# Mutating an antibody against an Actinomycetes multi-ubiquitin domain-containing protein

Target sequence: MSNTISADQADSRAASAGKPQRSYEIAVNGELSEVQNERMTFDQVVAIAYPVPPGPDTVYTVTFRGAKGRHHEGELAAGESVIVKKKGTAFDVTPTGKS

Starting antibody Fv, numbered sequentially along each chain: VH: EVKLVESGEGLVKPGGSLKLSCAASGFTLSSSSMSWVRQTPEKRLDWVAYISFSGRSTYYADTVKGRFTISRDNARNTLYLQMSSLKSEDTAMYYCTRYVFGPEGWVMDVWGTGTTVTVSS VL: DIVMTQSQKFMSTSVGDRVSVTCKASQNVGDDLAWYQQKSGQSPKVVIYSASIRASGVPDRFTGSGSGTDFTLTISNVQSEDLAEYFCHQDDDDLETFGGGTKLEIK

Backbone model:
């Protein structure tokens, strides 16, 4: 959880410098979150779901729906990203065990 | 009971300004993103503007961009639409709407009763 | 903008019939489609969202189907209270759009 002033954590100074950053309403495991990145990576989504990892070797399955672009739904693999909408993109993050 | 009630109806000349209010009751406005949607005399529904639950992100239909400003006062549980440079094609019934989210998606589940804006010479 | 086309402006039916209202998106909107019912003198009310999910309190005679570009709202065993205008709506794009509406008339 970033500080209160910067729900736009990457650009809290940008609010004082003139231009507000856009934000996007997503759901992660049924919880509404407001993010400042239109492109959301596997690691970013996992970090929202599990800001304190269950363990250092945890493997995650991430699925999404309501994303922008060619693939509106599917599985988000490690190293991949999806483009989210102003609202409506949802992710499910499931720990699938240790490896 | 969840309710949305718009106010601020008016008859305005082209080029004029008007501010609409939307009072929310039965839920905390800060928990929901919101939109204004209008219905023209021909019954066409036009989405007008969107604001995120925090108020940090706003989006506008191209037809109103630069002329309309959506805002929220979460402490007063109230949504606003400031309209300026009004045109005859802005004549419509204006609804505020609440989005609900869940495992199945986002949807405008509550609409207000509407308030009429008439732009006429 | 994504254009939502409801090619049937008016449809007539009888109580007990099955009727289908169609909506075509100008590009793939996935399942980000909702159907709204508006009775005369009332605000719109959601009946289907996410293409196929019935909203709370909506009778199971209302069914949504389709994905991508071609969507259908089917009302089986039509009742007189189903007299309304029906609008499809997409929110796949940041700029949301509605179809032009289909007015269902009961003979």
């Amino acid at each position: 959880m970033s500080n209160t002033i910067s729900a736009d954590q990457a650009d809290s100074r940008a609010a004082s410098a003139g231009k507000p950053q856009r934000s996007y309403e997503i759901a992660v495991n049924g919880e509404l979150s407001e993010v400042q990145n239109e492109r959301m990576t596997f690691d970013q989504v996992v970090a929202i779901a599990y800001p304190v990892p269950p363990g250092p070797d945890t493997v995650y399955t991430v699925t999404f729906r309501g994303a922008k672009g060619r693939h509106h739904e599917g599985e988000l693999a490690a190293g991949e990203s999806v483009i989210v909408k102003k609202k409506g993109t949802a992710f499910d993050v499931t720990p699938t065990g240790k490896s | 009971e969840v309710k949305l009630v718009e106010s601020g109806e008016g008859l305005v000349k082209p080029g004029g300004s008007l501010k609409l209010s939307c009072a929310a009751s039965g839920f905390t406005l800060s928990s929901s993103s919101m939109s204004w949607v209008r219905q023209t005399p021909e019954k066409r529904l036009d989405w007008v503007a969107y604001i995120s639950f925090s108020g940090r992100s706003t989006y506008y239909a191209d037809t109103v961009k630069g002329r309309f400003t959506i805002s929220r006062d979460n402490a007063r549980n109230t949504l606003y639409l400031q309209m300026s440079s009004l045109k005859s094609e802005d004549t419509a019934m204006y609804y505020c709407t609440r989005y609900v989210f869940g495992p199945e998606g986002w949807v405008m589940d509550v609409w207000g009763t509407g308030t009429t804006v008439t732009v006429s010479s | 903008d994504i254009v939502m086309t409801q090619s049937q402006k008016f449809m007539s039916t009888s109580v007990g019939d099955r009727v289908s209202v169609t909506c075509k998106a100008s590009q793939n909107v996935g399942d980000d489609l909702a159907w709204y019912q508006q009775k005369s003198g009332q605000s719109p009310k959601v009946v289907i969202y996410s293409a196929s999910i019935r909203a709370s309190g909506v009778p199971d005679r209302f069914t949504g189907s389709g994905s991508g570009t071609d969507f259908t709202l089917t009302i089986s065993n039509v009742q007189s209270e189903d007299l309304a205008e029906y609008f499809c709506h997409q929110d796949d794009d940041d700029l949301e759009t509605f179809g032009g509406g289909t007015k269902l008339e009961i003979k």

All structures and effects on binding are a prediction model's estimates, and none has been measured.

## 1. What does light-chain Asp94Gly do?

Asp94, in CDR-L3, forms a salt bridge with target Lys68, packs and hydrogen-bonds with Lys86, and sits near the like-charged Glu38.

Prediction: The mutant is far inferior by the score, so the starting design remains the current lead. Gly94 only grazes target Lys87, and the pose shifts. Losing an acid beside lysines, or making the loop more flexible, may be responsible.

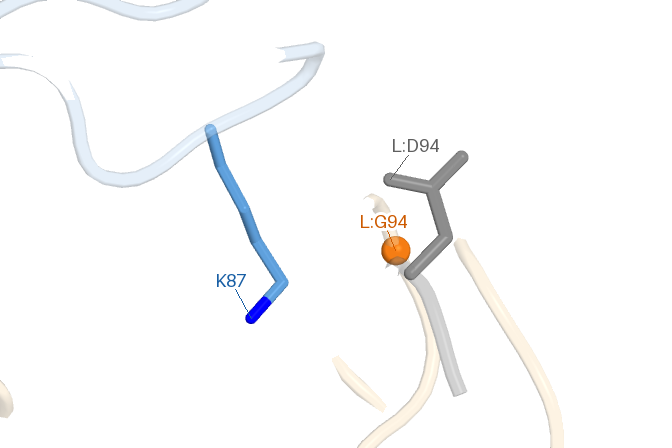
Light-chain Asp94Gly near target Lys87, with the old binder overlaid on the new pose (old side chain gray, new orange, target blue). Throughout, dashed lines are the polar contacts of just the one model drawn; the text counts only contacts that most of the models share.

## 2. How does heavy-chain Arg56Leu fare?

Arg56, in CDR-H2, only brushes the target, including Gln21, Ser23 and Glu34.

Prediction: The two designs come out level, and the current lead stays. Leucine makes similarly faint contact, suggesting that this position contributes little in this pose.

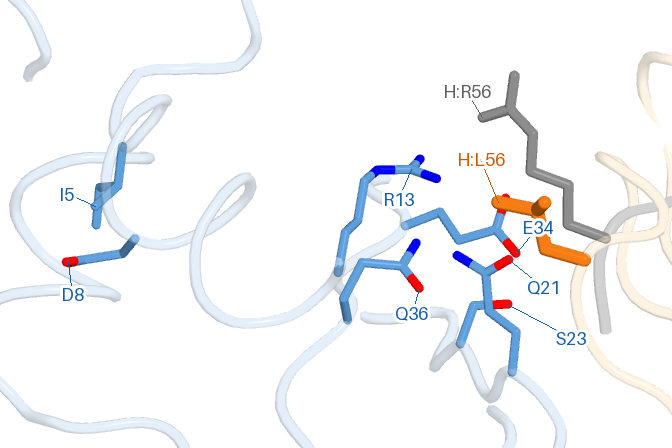
Heavy-chain Arg56Leu with target residues including Gln21, Ser23, Glu34 and Gln36.

## 3. What follows from heavy-chain Tyr59Pro with light-chain Gly30Gln/Asp32Thr?

Tyr59, in CDR-H2, packs against target Arg22 and Lys86. In CDR-L1, Gly30 skims target His72 and Asp32 pairs with Lys85.

Prediction: This combination is predicted to impair binding severely and is dropped. The model cannot place the antibody reliably. Proline could distort the heavy-chain strand, and threonine cannot keep the salt bridge, but the effects cannot be separated.

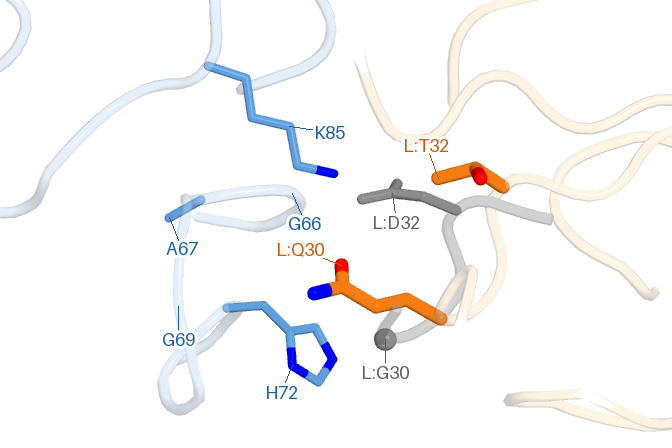
Light-chain Gly30Gln/Asp32Thr with target residues including Gly69, His72 and Lys85.

## 4. What about heavy-chain Tyr50Glu with light-chain Asp31Tyr/Glu96Tyr?

Tyr50, in CDR-H2, hydrogen-bonds to target Glu25 and rests against Lys86 and Lys87. Glu96, in CDR-L3, forms salt bridges with those lysines, while Asp31, in CDR-L1, lies near target Glu73.

Prediction: The mutant comes out far behind in the prediction and is discarded. Again, no dependable pose emerges. Removing the acid at light-chain 96 or placing one near target Glu25 could hurt, though neither is tested alone.

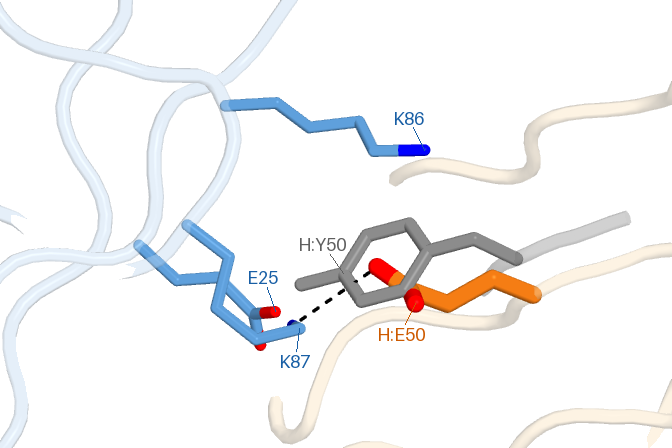
Heavy-chain Tyr50Glu with target Glu25, Lys86 and Lys87.

## 5. How does light-chain Asp92Tyr compare?

Asp92, in CDR-L3, lies against target His72 and hydrogen-bonds to it.

Prediction: The mutation is expected to enhance affinity, and this mutant becomes the current lead. Tyr92 packs against target Lys68 and His72 and hydrogen-bonds to the backbone of Gly69. A long aromatic side chain with a polar tip probably covers this loop better than the short aspartate.

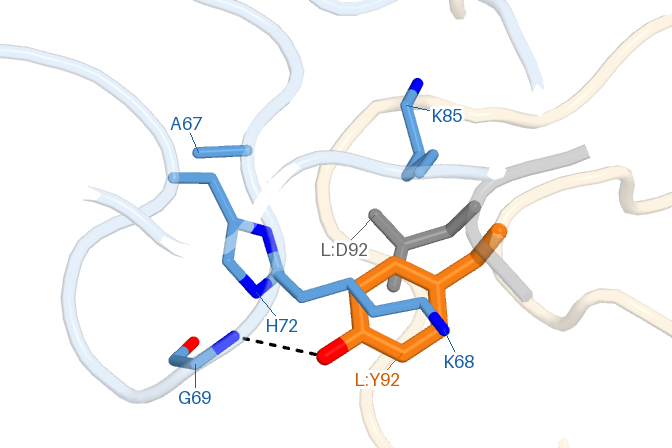
Light-chain Asp92Tyr with target residues including Lys68, Gly69 and His72.

## 6. What comes of heavy-chain Tyr50Glu/Gly102Tyr with light-chain Tyr92Gln?

Tyr50 contacts target Glu25, Lys86 and Lys87, and Gly102, in CDR-H3, grazes Arg65. Tyr92 touches target Lys68, Gly69 and His72.

Prediction: This mutant is inferior by the score and is not kept. Glu50 gains salt bridges to target Lys86 and Lys87 but loses the Glu25 bond, while Tyr102 finds no lasting partner. Gln92 hydrogen-bonds to target His72 and the Ala67 backbone. The new polar contacts apparently fail to repay what is lost, though no single mutation can be blamed.

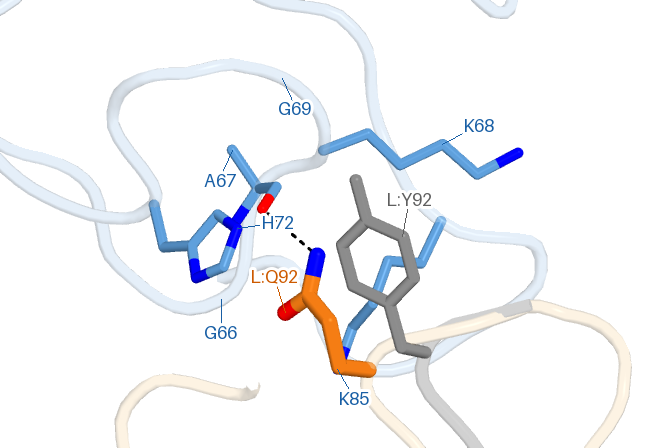
Light-chain Tyr92Gln with target residues including Ala67, Lys68, Gly69 and His72.

## 7. What does light-chain Gly30Phe change?

In the current lead, Gly30 hydrogen-bonds to target His72 through its own backbone.

Prediction: Phenylalanine is predicted to improve binding and is carried forward. Its ring packs against target His72, which also gains a hydrogen bond from light-chain Asp32. The likely benefit is contact surface where glycine offers no side chain.

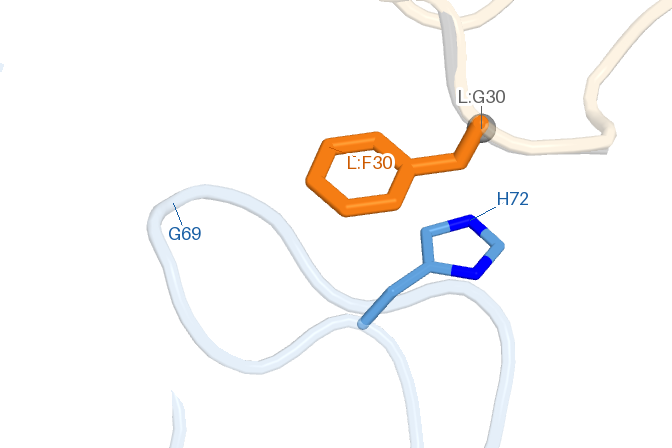
Light-chain Gly30Phe with target Gly69 and His72, the old binder overlaid on the new pose.

## 8. How does heavy-chain Phe101Tyr/Trp106Arg with light-chain Phe30Tyr fare?

In CDR-H3, Phe101 packs against target Ala27, Gly30, Glu31 and Leu32, and Trp106 against Ile26, Ala27, Leu32, Lys87 and Gly88. Phe30 rests on target His72.

Prediction: The mutant comes out ahead and becomes the current lead, carrying all three mutations. The pose shifts. Tyr101 now covers target Ala27, Leu32, Gly88 and Ala90, taking over some of the tryptophan's ground. Arg106 touches target Gly88 but sits near the like-charged Lys87, and Tyr30 spreads across Gly69, Arg70 and His72. The tyrosines' packing may outweigh that repulsion, but individual contributions are unknown.

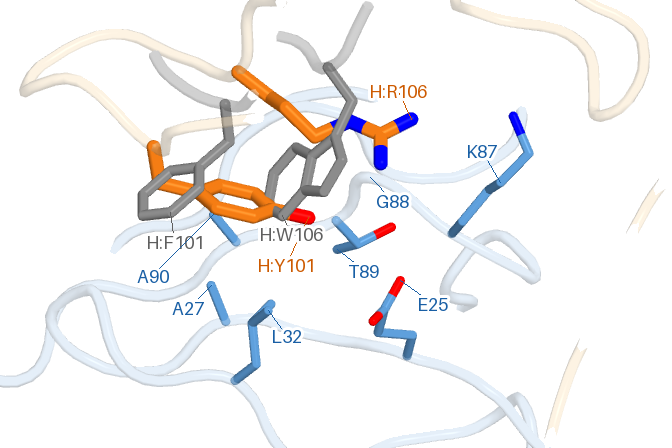
Heavy-chain Phe101Tyr/Trp106Arg with target residues including Ala27, Leu32, Lys87, Gly88 and Ala90.

## 9. What is the effect of heavy-chain Ser52Thr?

Ser52, in CDR-H2, hydrogen-bonds to target Glu34.

Prediction: Affinity is expected to stay about the same, and serine is retained. Thr52 preserves the bond and adds packing against target Glu25. The shared hydroxyl probably matters more than the extra methyl group.

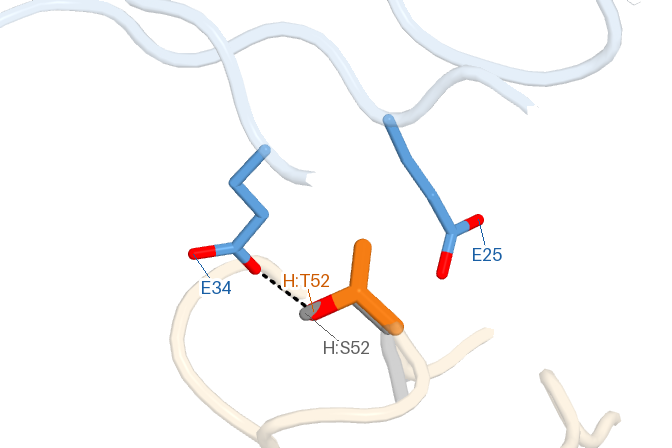
Heavy-chain Ser52Thr with target Glu25 and Glu34.

## 10. And heavy-chain Ser57Asn?

Ser57, also in CDR-H2, now makes only glancing contact with target Ser23 and Glu34.

Prediction: The score shows no real difference, so the current lead stands. Asn57 hydrogen-bonds to target Ser23, but such a bond may do little more than replace one to water.

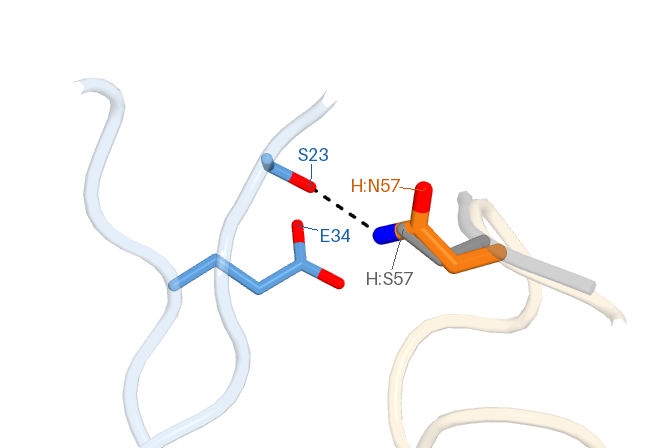
Heavy-chain Ser57Asn with target Ser23 and Glu34.

## 11. What happens with light-chain Asp94Glu?

Asp94 now packs against target Lys86 and forms a salt bridge with it, while its own backbone hydrogen-bonds to Lys87.

Prediction: Binding is predicted to be essentially unchanged, and aspartate stays. Glu94 keeps only the backbone bond, so the Lys86 salt bridge seems dispensable. Compared with the earlier glycine, glutamate preserves both negative charge and a less flexible backbone, and either could explain the tolerance.

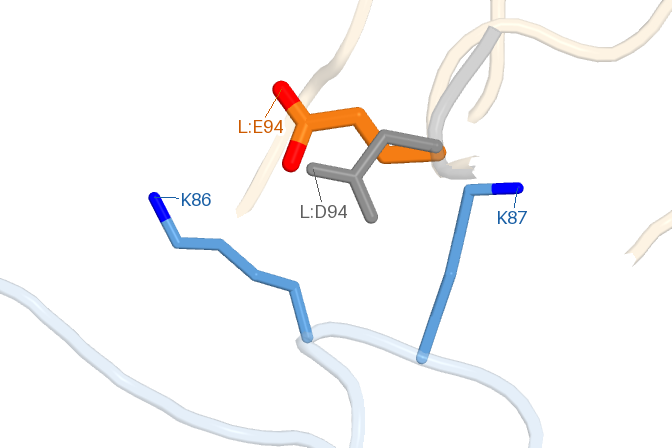
Light-chain Asp94Glu with target Lys86 and Lys87.

## 12. Where does heavy-chain Glu104Phe land?

Glu104, in CDR-H3, engages target Arg65 through a salt bridge and a hydrogen bond from its own backbone.

Prediction: The mutant ties with the current lead and is not adopted. Phe104 hardly reaches target Arg65, suggesting that those contacts add little. A new bond between light-chain Asp31 and target His72 might also compensate.

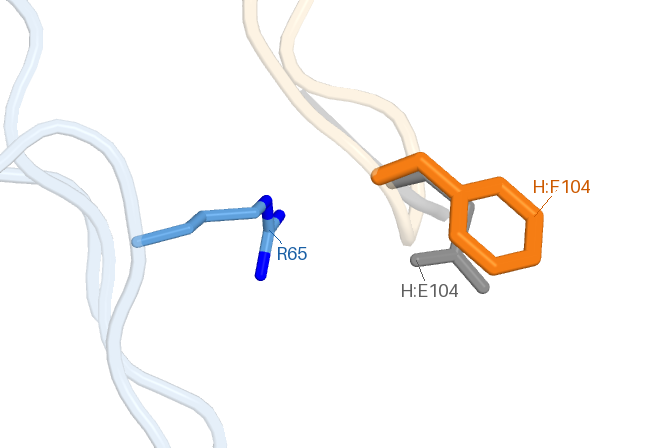
Heavy-chain Glu104Phe with target Arg65.

## 13. How does light-chain Ser50Glu compare?

Ser50, in CDR-L2, lightly brushes target Arg65.

Prediction: The mutation is expected to reduce affinity sharply and is rejected. Glu50 forms no stable contact with the target, even with an arginine nearby. Other contacts rearrange, and heavy-chain Tyr101 loses target Ala90, but these changes do not clearly explain so large a drop.

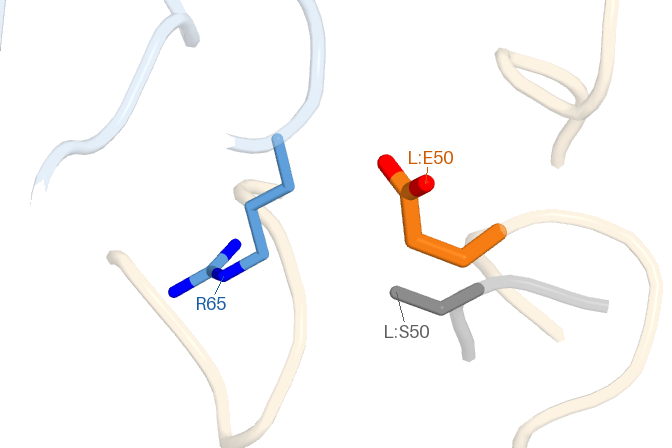
Light-chain Ser50Glu with target Arg65.

## 14. What does heavy-chain Tyr50Phe/Tyr59Asp with light-chain Tyr92Gln do?

Tyr50 hydrogen-bonds to target Glu25 and packs against Lys87, while Tyr59 lies along Lys86 and Lys87. Tyr92 bonds to the target's Gly69 backbone and contacts Lys85.

Prediction: The mutant falls behind in the prediction, leaving the current lead in place. Phe50 keeps its packing but lacks the hydroxyl for target Glu25. Asp59 forms salt bridges with both lysines, and Gln92 retains only a bond from its backbone to target Lys85. As in mutant 6, added charge pairs seem not to offset the lost tyrosine contacts, though the mutations are not separated.

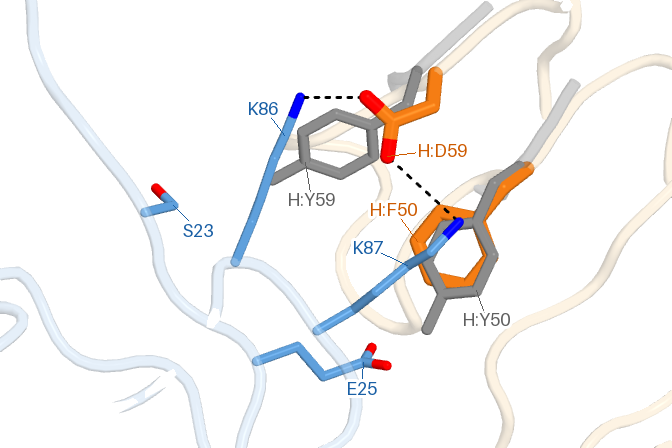
Heavy-chain Tyr50Phe/Tyr59Asp with target Ser23, Glu25, Lys86 and Lys87.

## 15. What about light-chain Tyr30Val?

Tyr30 lies across target Gly69, Arg70 and His72.

Prediction: Valine is predicted to impair binding, so tyrosine stays. Val30 reaches only target His72, and light-chain Tyr92 loses its Gly69 bond and its packing on Lys85. A large ring here probably covers the target loop and helps position Tyr92.

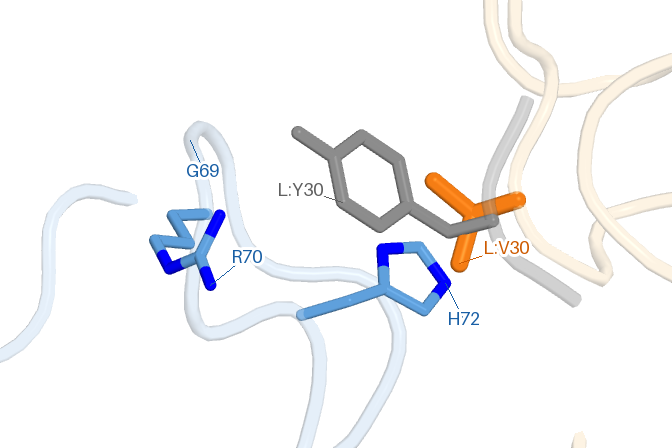
Light-chain Tyr30Val with target Gly69, Arg70 and His72.

## What this target wants

The best design is mutant 8, which is far superior to the start by the score and has a confidently predicted interface. It carries heavy-chain Phe101Tyr/Trp106Arg and light-chain Gly30Tyr/Asp92Tyr.

Final sequence: VH: EVKLVESGEGLVKPGGSLKLSCAASGFTLSSSSMSWVRQTPEKRLDWVAYISFSGRSTYYADTVKGRFTISRDNARNTLYLQMSSLKSEDTAMYYCTRYVYGPEGRVMDVWGTGTTVTVSS VL: DIVMTQSQKFMSTSVGDRVSVTCKASQNVYDDLAWYQQKSGQSPKVVIYSASIRASGVPDRFTGSGSGTDFTLTISNVQSEDLAEYFCHQDYDDLETFGGGTKLEIK

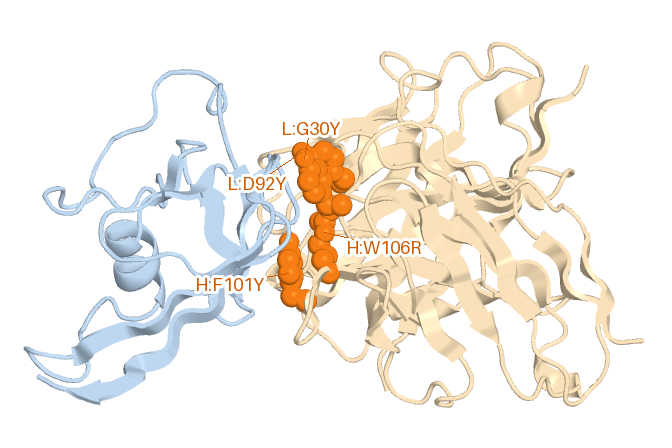
The final complex, with the target pale blue, the binder pale orange and side chains that differ from the start as orange spheres.

The predictions most clearly favor aromatic side chains at light-chain 30 and 92, against the target loop around Gly69 and His72. Heavy-chain Tyr101 covers the hydrophobic patch at target Ala27, Leu32 and Ala90, although it and Arg106 are supported only as part of a combination.

The modelled interface also rests on contacts present from the start. Light-chain Asp32, Asp91, Asp94 and Glu96 face target Lys85, Lys86 and Lys87, with heavy-chain Tyr50 and Tyr59 packing alongside. Hydroxyls on heavy-chain Ser33, Tyr50, Ser52 and Ser54 meet target Glu25 and Glu34, while heavy-chain Phe53 packs across that surface. The substitutions tried at heavy-chain 52, 56, 57 and 104 make little predicted difference.

The predictions argue against glycine at light-chain 94, glutamate at light-chain 50, valine at light-chain 30, and combinations that replace heavy-chain Tyr50 or Tyr59. Overall, they favor keeping the existing acids near the target's lysines and adding aromatic coverage around its His72 loop.